# Fitting a nanobody to a CRM domain-containing protein

How does a binder cover hydrophobic side chains when acidic ones lie right beside them? This site on a CRM domain-containing protein is largely helical and mixes isoleucine and leucine with glutamate and threonine. Nonpolar groups gain from being hidden from water, whereas a carboxylate is costly to bury without a hydrogen-bond partner.

The target sequence is: MEGSSGRAGISKRGIELADYVPKAVLSRAKSDQIEISVRIGRSGITEAVLGELSEQLDKRRLVKVKANRGAVRGSGERAELFEGLATATNSRLVFQRGNVAVFWFG

The starting nanobody is: EVQLVESGGGLVQPGGSLRLSCAASGFGIQYYIMSWVRQAPGKGLEWIGRIDVVANTDYNPSLQSLVTISRDNSKNTLYLQMNSLRAEDTATYYCARHSHRTGAMEYWGQGTTVTVSS

Structure prediction before any mutation:
Amino acid sequence: MEGSSGRAGISKRGIELADYVPKAVLSRAKSDQIEISVRIGRSGITEAVLGELSEQLDKRRLVKVKANRGAVRGSGERAELFEGLATATNSRLVFQRGNVAVFWFG
Amino acid sequence: EVQLVESGGGLVQPGGSLRLSCAASGFGIQYYIMSWVRQAPGKGLEWIGRIDVVANTDYNPSLQSLVTISRDNSKNTLYLQMNSLRAEDTATYYCARHSHRTGAMEYWGQGTTVTVSS
């Protein structure tokens, strides 16, 4: 049995983009100038949420999302939800604090 | 601790059906792309298919008429339904969790062995 990282031809999402996130994007992602424009409710990640977030990312490139009360049960699950959203929209999670995360479509 | 445990393998006759399970712990399966992969004796790895965070599935075209991937989020368990099994389906079957960062399958179970034989 081979290690998981050596199976590039089977299933591969693109290269992690951490090395290409400009410091200006990171600074703006932390600022209070970005309004929450997508909210996630008790249904979690749905086709509707993915569609809305993707549309906003196409328009704005940098989008703030809030997980409303009841969307997840705790901080661990909340982090997984936001990482799952980034994967599903092919975007970058560039900031997270509490129930709020910022995604970048660079 | 991230852990994946496959089960449901065993001996089955040609033409039979079998459902494999992959019990996950340490993470919520609904938040990750999950795959099934198999390895026949003496052969390389063969990707079977995946399920994404909204439960959409994508399959290896050579297998798609024979397999169905599903999950039960409340049990944190991934399933592989296999039908019309033949001798060439004899393999060890693994489930794997994809990395959000790289897309690669980074966590694997130990596998469950399916033997298709008269």

All structures here, and all judgments of whether an edit strengthens, weakens or maintains binding, are computed rather than measured. Each variant carries one edit and is compared with the parent sequence, meaning the best design up to that point.

At the start, the binder's CDR1 lies against target E77, E80 and L81. Binder Y31 packs against these residues and hydrogen-bonds to E77, while binder Y32 and the backbone of G28 hydrogen-bond to target E80. In CDR2, V53 touches target I45, V54 covers target I45, T46 and L50, and N56 hydrogen-bonds to target E47. In CDR3, H100 rests on target E83 and T87, with hydrogen bonds to T87 and, through backbone, to target R13.

## CDR2 beside target I45

What does V to L at position 53, in the binder's CDR2, do? The variant is expected to be a stronger binder and becomes the parent sequence. Valine touches only target I45, while leucine keeps that contact and also reaches target G84 as the pose shifts. Glycine leaves an open spot on a helix surface, and the longer nonpolar side chain probably helps by covering it.

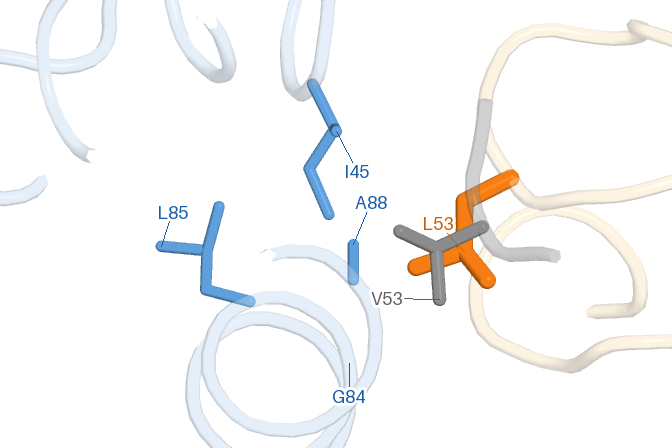
V to L at binder position 53, with the old side chain in gray, the new one in orange and target I45, G84, L85 and A88 in blue. Here and below, any dashes link polar atoms that lie close in one sampled model; the text counts only contacts that most of the models share.

## CDR3 and its surroundings

How does A to E at position 104, in CDR3, fare? It comes out far behind in the prediction and is dropped. Alanine has no lasting contact with the target, and the glutamate variant cannot be placed reliably, so contacts do not explain the loss. One possibility is that added negative charge is unwelcome near a site rich in glutamate.

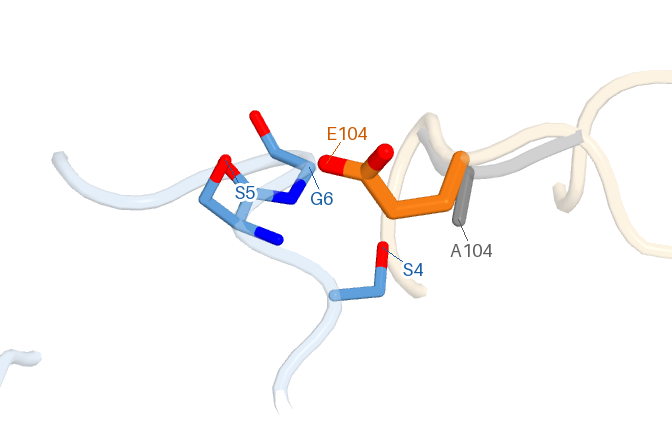
A to E at binder position 104, with the variant laid onto the parent's pose near target S4, S5 and G6.

And A to N at position 104? Predicted binding is about the same, so the parent sequence keeps alanine. Asparagine likewise finds no steady partner, although the pose moves and binder M105 comes to lie against target M1. Tolerance of a neutral polar group suggests that glutamate's trouble is its charge more than its polarity.

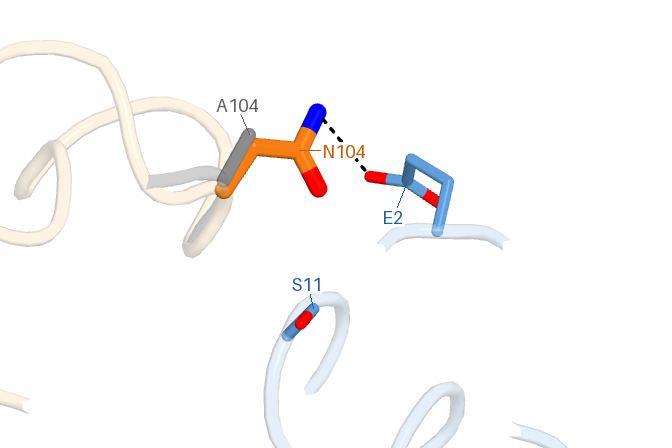
A to N at binder position 104, with the old binder laid onto the new pose near target E2 and S11.

What follows from H to Y at position 100, also in CDR3? A much weaker binder is expected, and histidine stays. Histidine sits against target E83 and T87 and hydrogen-bonds to T87, whereas the tyrosine variant has no dependable pose. Both residues are aromatic, but tyrosine is longer and holds its polar group farther out, which may spoil the fit against the helix.

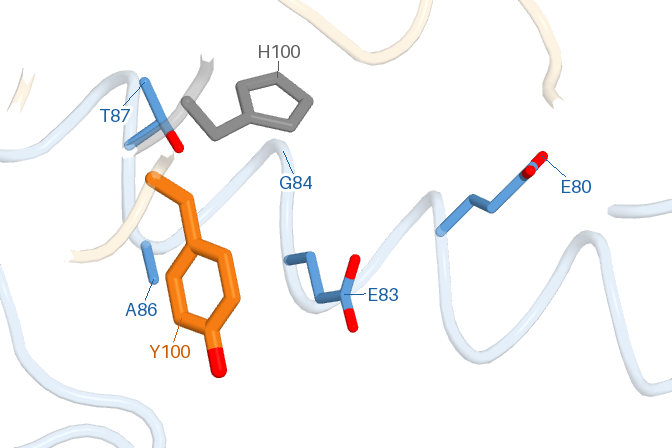
H to Y at binder position 100, beside target E80, E83, G84, A86 and T87.

How does H to R at position 100 compare with the parent sequence? The prediction puts it far behind, and it is set aside. Arginine could in principle pair with target E83, yet no convincing arrangement replaces histidine's contacts with E83 and T87. A long, flexible cation is apparently a poor substitute for the compact ring, even beside an acid.

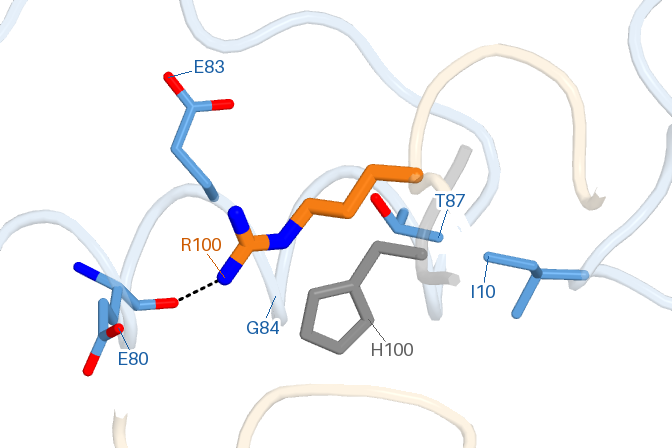
H to R at binder position 100, with target I10, E80, E83, G84 and T87.

## CDR1 and CDR2 along the target's helices

What is the effect of Y to L at position 31, in CDR1? This variant is expected to be a far weaker binder and is not kept. In the parent sequence, tyrosine spans target I45, E77, E80 and L81 and hydrogen-bonds to E77. With leucine, the binder's placement becomes uncertain. Hydrophobic character alone seems insufficient without the broad ring and its hydroxyl.

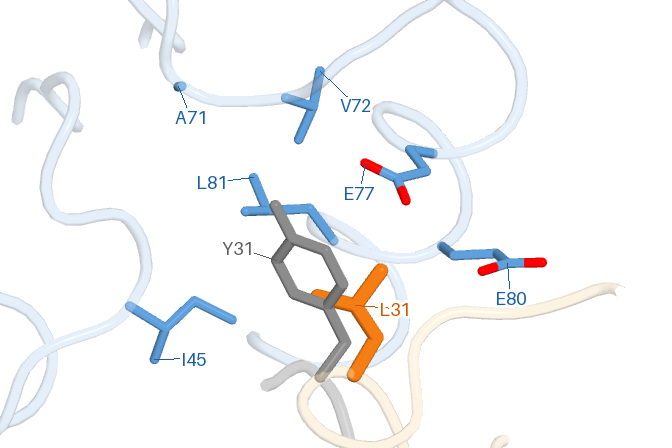
Y to L at binder position 31, among target I45, A71, V72, E77, E80 and L81.

What about Y to S at position 31? It comes out far behind in the prediction, leaving tyrosine in place. Serine offers a hydroxyl, but the variant settles into no trustworthy pose. The side chain is probably too short to reach target E77 as tyrosine does, or to cover target I45 and L81.

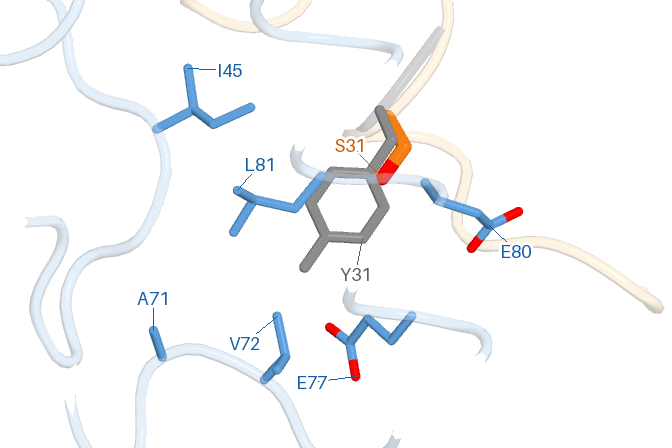
Y to S at binder position 31, overlaid on the parent's pose with target I45, E77, E80 and L81 among the residues drawn.

In CDR2, what does L to T at position 53 bring? Predicted binding is much weaker, so leucine remains. Its contacts with target I45 and G84 give way to a complex that cannot be modelled with confidence. Threonine is shaped much like the starting valine, which does support a pose, so a hydroxyl at this nonpolar spot may cost something beyond the lost reach.

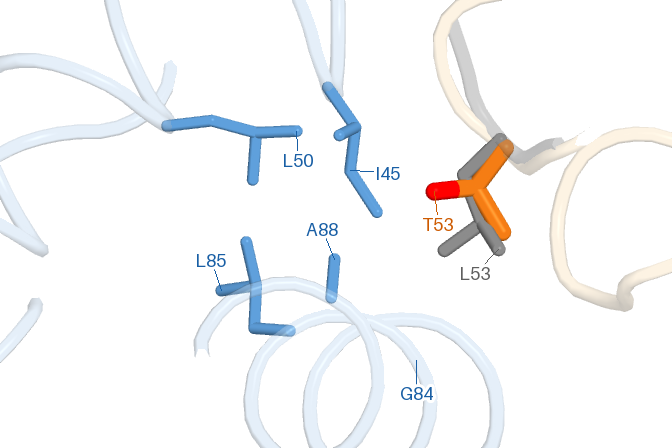
L to T at binder position 53, set on the parent's pose beside target I45, L50, G84, L85 and A88.

Does L to Y at position 53 help or hurt? The variant falls far behind in the prediction and is discarded. No reliable pose shows tyrosine taking over leucine's place against target I45 and G84. Together with valine, leucine and threonine, this suggests a space suited to a medium aliphatic side chain, where tyrosine is too bulky or too polar.

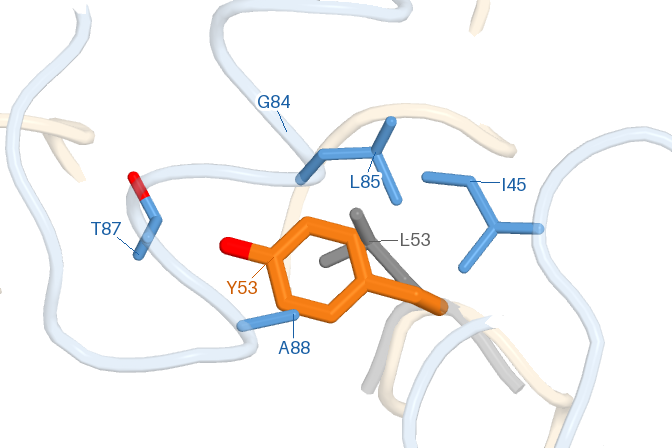
L to Y at binder position 53, near target I45, G84, L85, T87 and A88.

How does the design respond to Q to Y at position 30, in CDR1? It is expected to be a weaker binder, and glutamine is retained. Both side chains merely graze target E77, though the pose shifts with tyrosine. The ring gains no real foothold, and the contacts leave the decline unexplained.

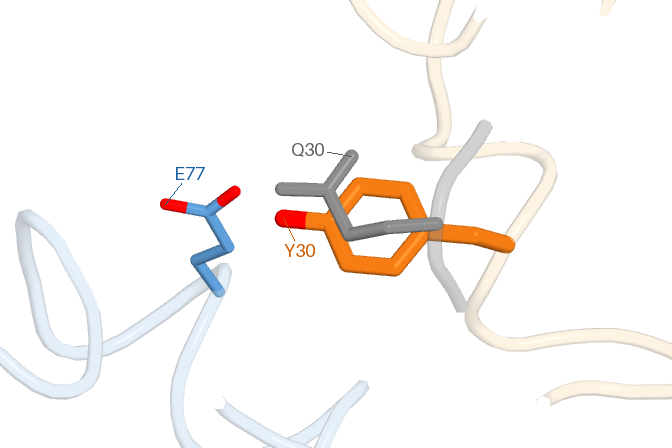
Q to Y at binder position 30, next to target E77.

Where does Y to I at position 31 land? Far behind the parent sequence in the prediction, so tyrosine stays. The variant has no well-defined pose, and isoleucine's side chain cannot supply the hydrogen bond to target E77. With the leucine and serine results, this implies that the position needs a residue able both to cover target I45 and L81 and to reach the acid.

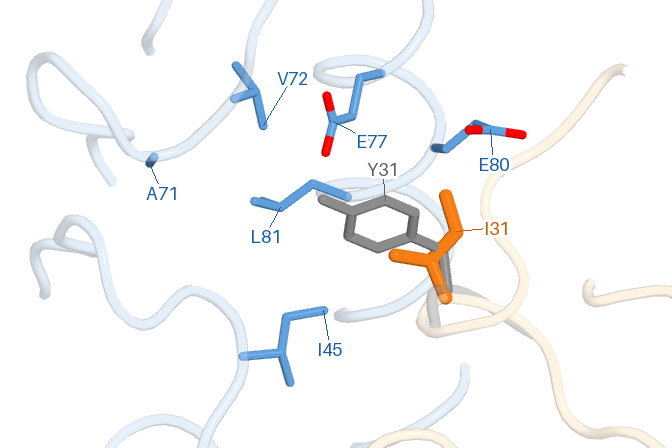
Y to I at binder position 31, superimposed on the parent's pose with target I45, A71, V72, E77, E80 and L81.

What happens with V to K at position 54, in CDR2? The expected result is a much weaker binder, and the edit is dropped. Valine nestles against target I45, T46, E47 and L50, while the lysine variant cannot be positioned with any assurance. Putting a charge beside I45 and L50 plausibly costs more than attraction to E47 could repay.

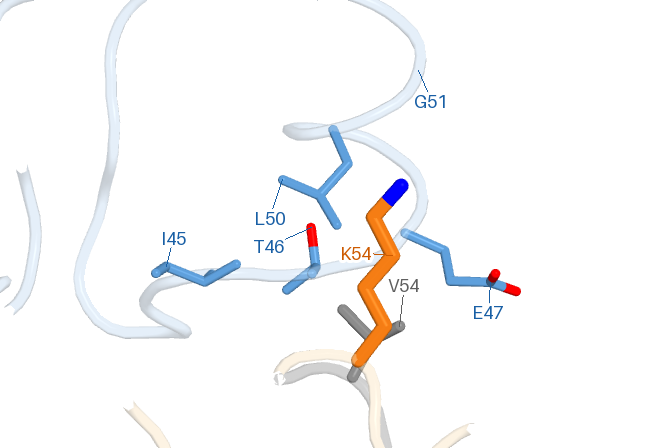
V to K at binder position 54, laid onto the parent's pose by target I45, T46, E47, L50 and G51.

What does I to W at position 33, in CDR1, change? The prediction is roughly level, and the parent sequence keeps isoleucine. The pose adjusts, but tryptophan only brushes target T87, as isoleucine does. This position appears to lie at the margin of the interface, where extra bulk is tolerated without being put to use.

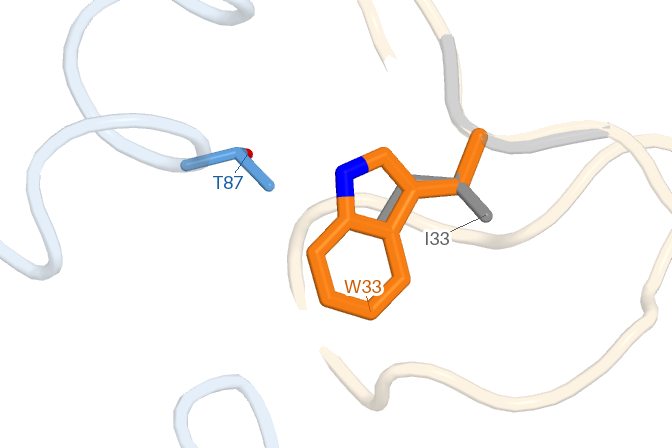
I to W at binder position 33, with the old binder placed on the new pose near target T87.

How does Y to D at position 32, in the same loop, turn out? It is expected to be a far weaker binder and is not carried forward. Tyrosine both leans on target E80 and hydrogen-bonds to it, and no credible pose emerges with aspartate. The likely reason is that a hydrogen-bond donor has become a short, negatively charged group that repels E80.

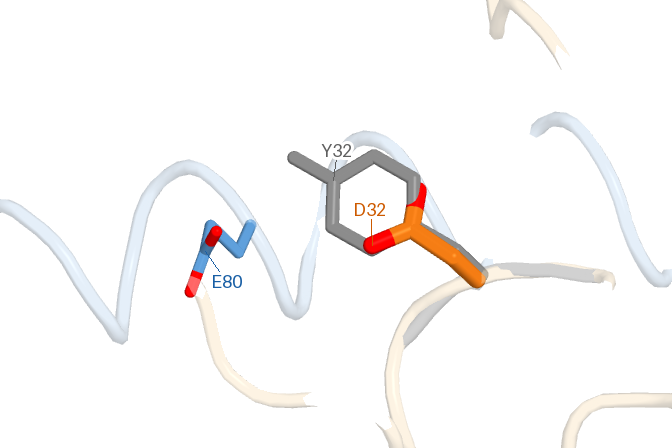
Y to D at binder position 32, overlaid on the parent's pose beside target E80.

## Across CDR3 and CDR1

Back in CDR3, what does H to N at position 100 do? The variant comes out far behind in the prediction, so histidine remains. Asparagine can mimic some of histidine's hydrogen bonding, but no reliable pose recovers the contacts with target E83 and T87. With this smaller residue faring as poorly as the larger tyrosine and arginine, the particular shape of the histidine ring seems to matter.

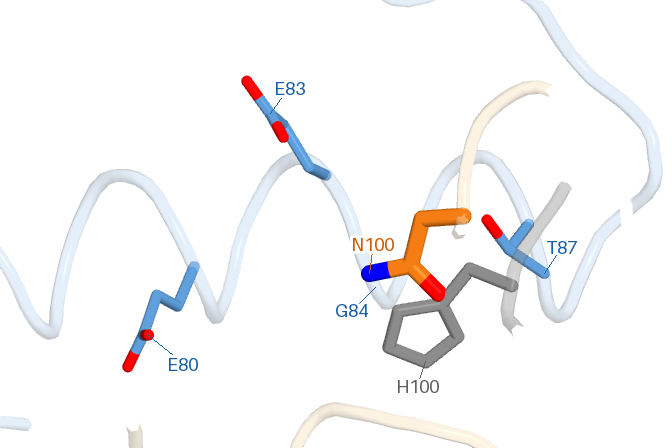
H to N at binder position 100, beside target E80, E83, G84 and T87.

What comes of A to Y at position 104, in CDR3? Expected binding is essentially unchanged, so alanine stays. Alanine has no consistent partner, whereas tyrosine lies against target G9 in a shifted pose. A new contact therefore need not improve a design. Since both asparagine and tyrosine are tolerated, size is an unlikely explanation for the glutamate result.

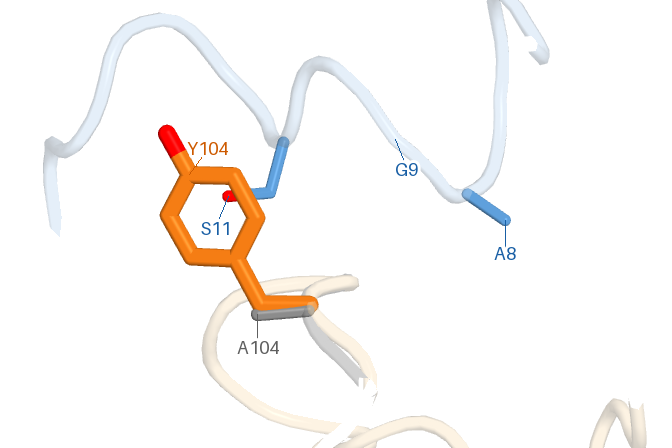
A to Y at binder position 104, with the old binder laid onto the new pose near target A8, G9 and S11.

How does G to F at position 28, in CDR1, fare? It comes out ahead in the prediction and becomes the parent sequence, with L53 retained. Glycine offers only a backbone hydrogen bond to target E80. Phenylalanine preserves that bond and adds packing against target E77, perhaps along the nonpolar stem of the glutamate. The pose shifts and binder L53 loses touch with target I45, but the new packing seems to outweigh that loss.

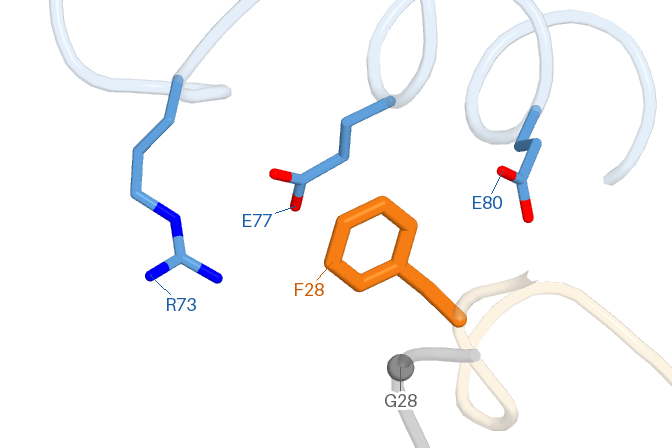
G to F at binder position 28, with target R73, E77 and E80.

With F28 in the parent sequence, what does H to Y at position 100 give? Once again a far weaker binder is expected, and the edit is dropped. Histidine still rests on target E83 and T87 and hydrogen-bonds to T87, while the tyrosine variant cannot be placed with confidence. The edit in CDR1 evidently does not relax this preference in CDR3.

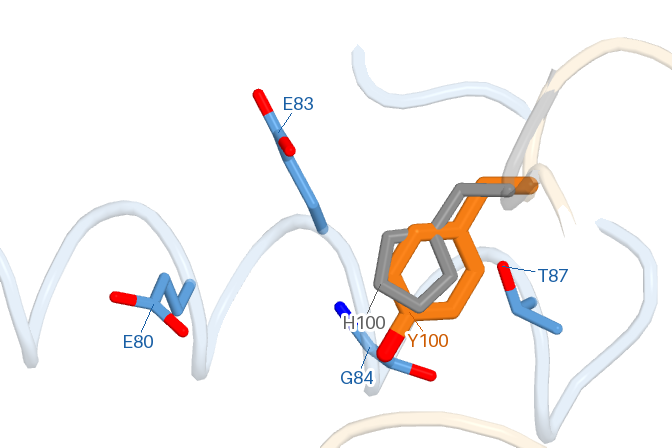
H to Y at binder position 100, laid onto the parent's pose beside target E80, E83, G84 and T87.

## The whole interface

The best design overall carries V to L at position 53 and G to F at position 28. It is expected to be a far stronger binder than the starting nanobody, although its interface is predicted with only moderate confidence.

Its sequence is: EVQLVESGGGLVQPGGSLRLSCAASGFFIQYYIMSWVRQAPGKGLEWIGRIDLVANTDYNPSLQSLVTISRDNSKNTLYLQMNSLRAEDTATYYCARHSHRTGAMEYWGQGTTVTVSS

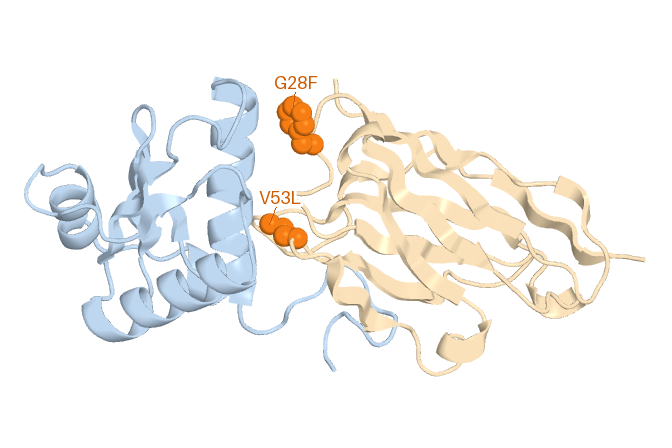
The whole final complex, with the target in pale blue, the binder in pale orange and the edited side chains, F28 and L53, as orange spheres.

The predictions favor an aromatic CDR1 facing target E77 and E80. Binder F28 lies against E77, Y32 packs and hydrogen-bonds with E80, and Y31 covers target I45 and L81 while hydrogen-bonding to E77. In CDR2 they favor modest aliphatic side chains, with leucine at 53 over target G84 and valine at 54 against target I45 and L50. In CDR3 they favor histidine at 100, against target E83 and T87, over every replacement tried. Binder N56 also hydrogen-bonds to target E47 and binder M105 touches target A8, but no edit tests either.

The predictions disfavor acids at binder positions 32 and 104, lysine at 54, threonine or tyrosine at 53, tyrosine at 30, and small or aliphatic replacements for Y31. Extra bulk at 33 or 104 brings no expected gain, and neither positive charge tried near the target's glutamates helps. What they reward is nonpolar surface that fits the site, with hydrogen-bonding groups placed to meet the neighboring acids.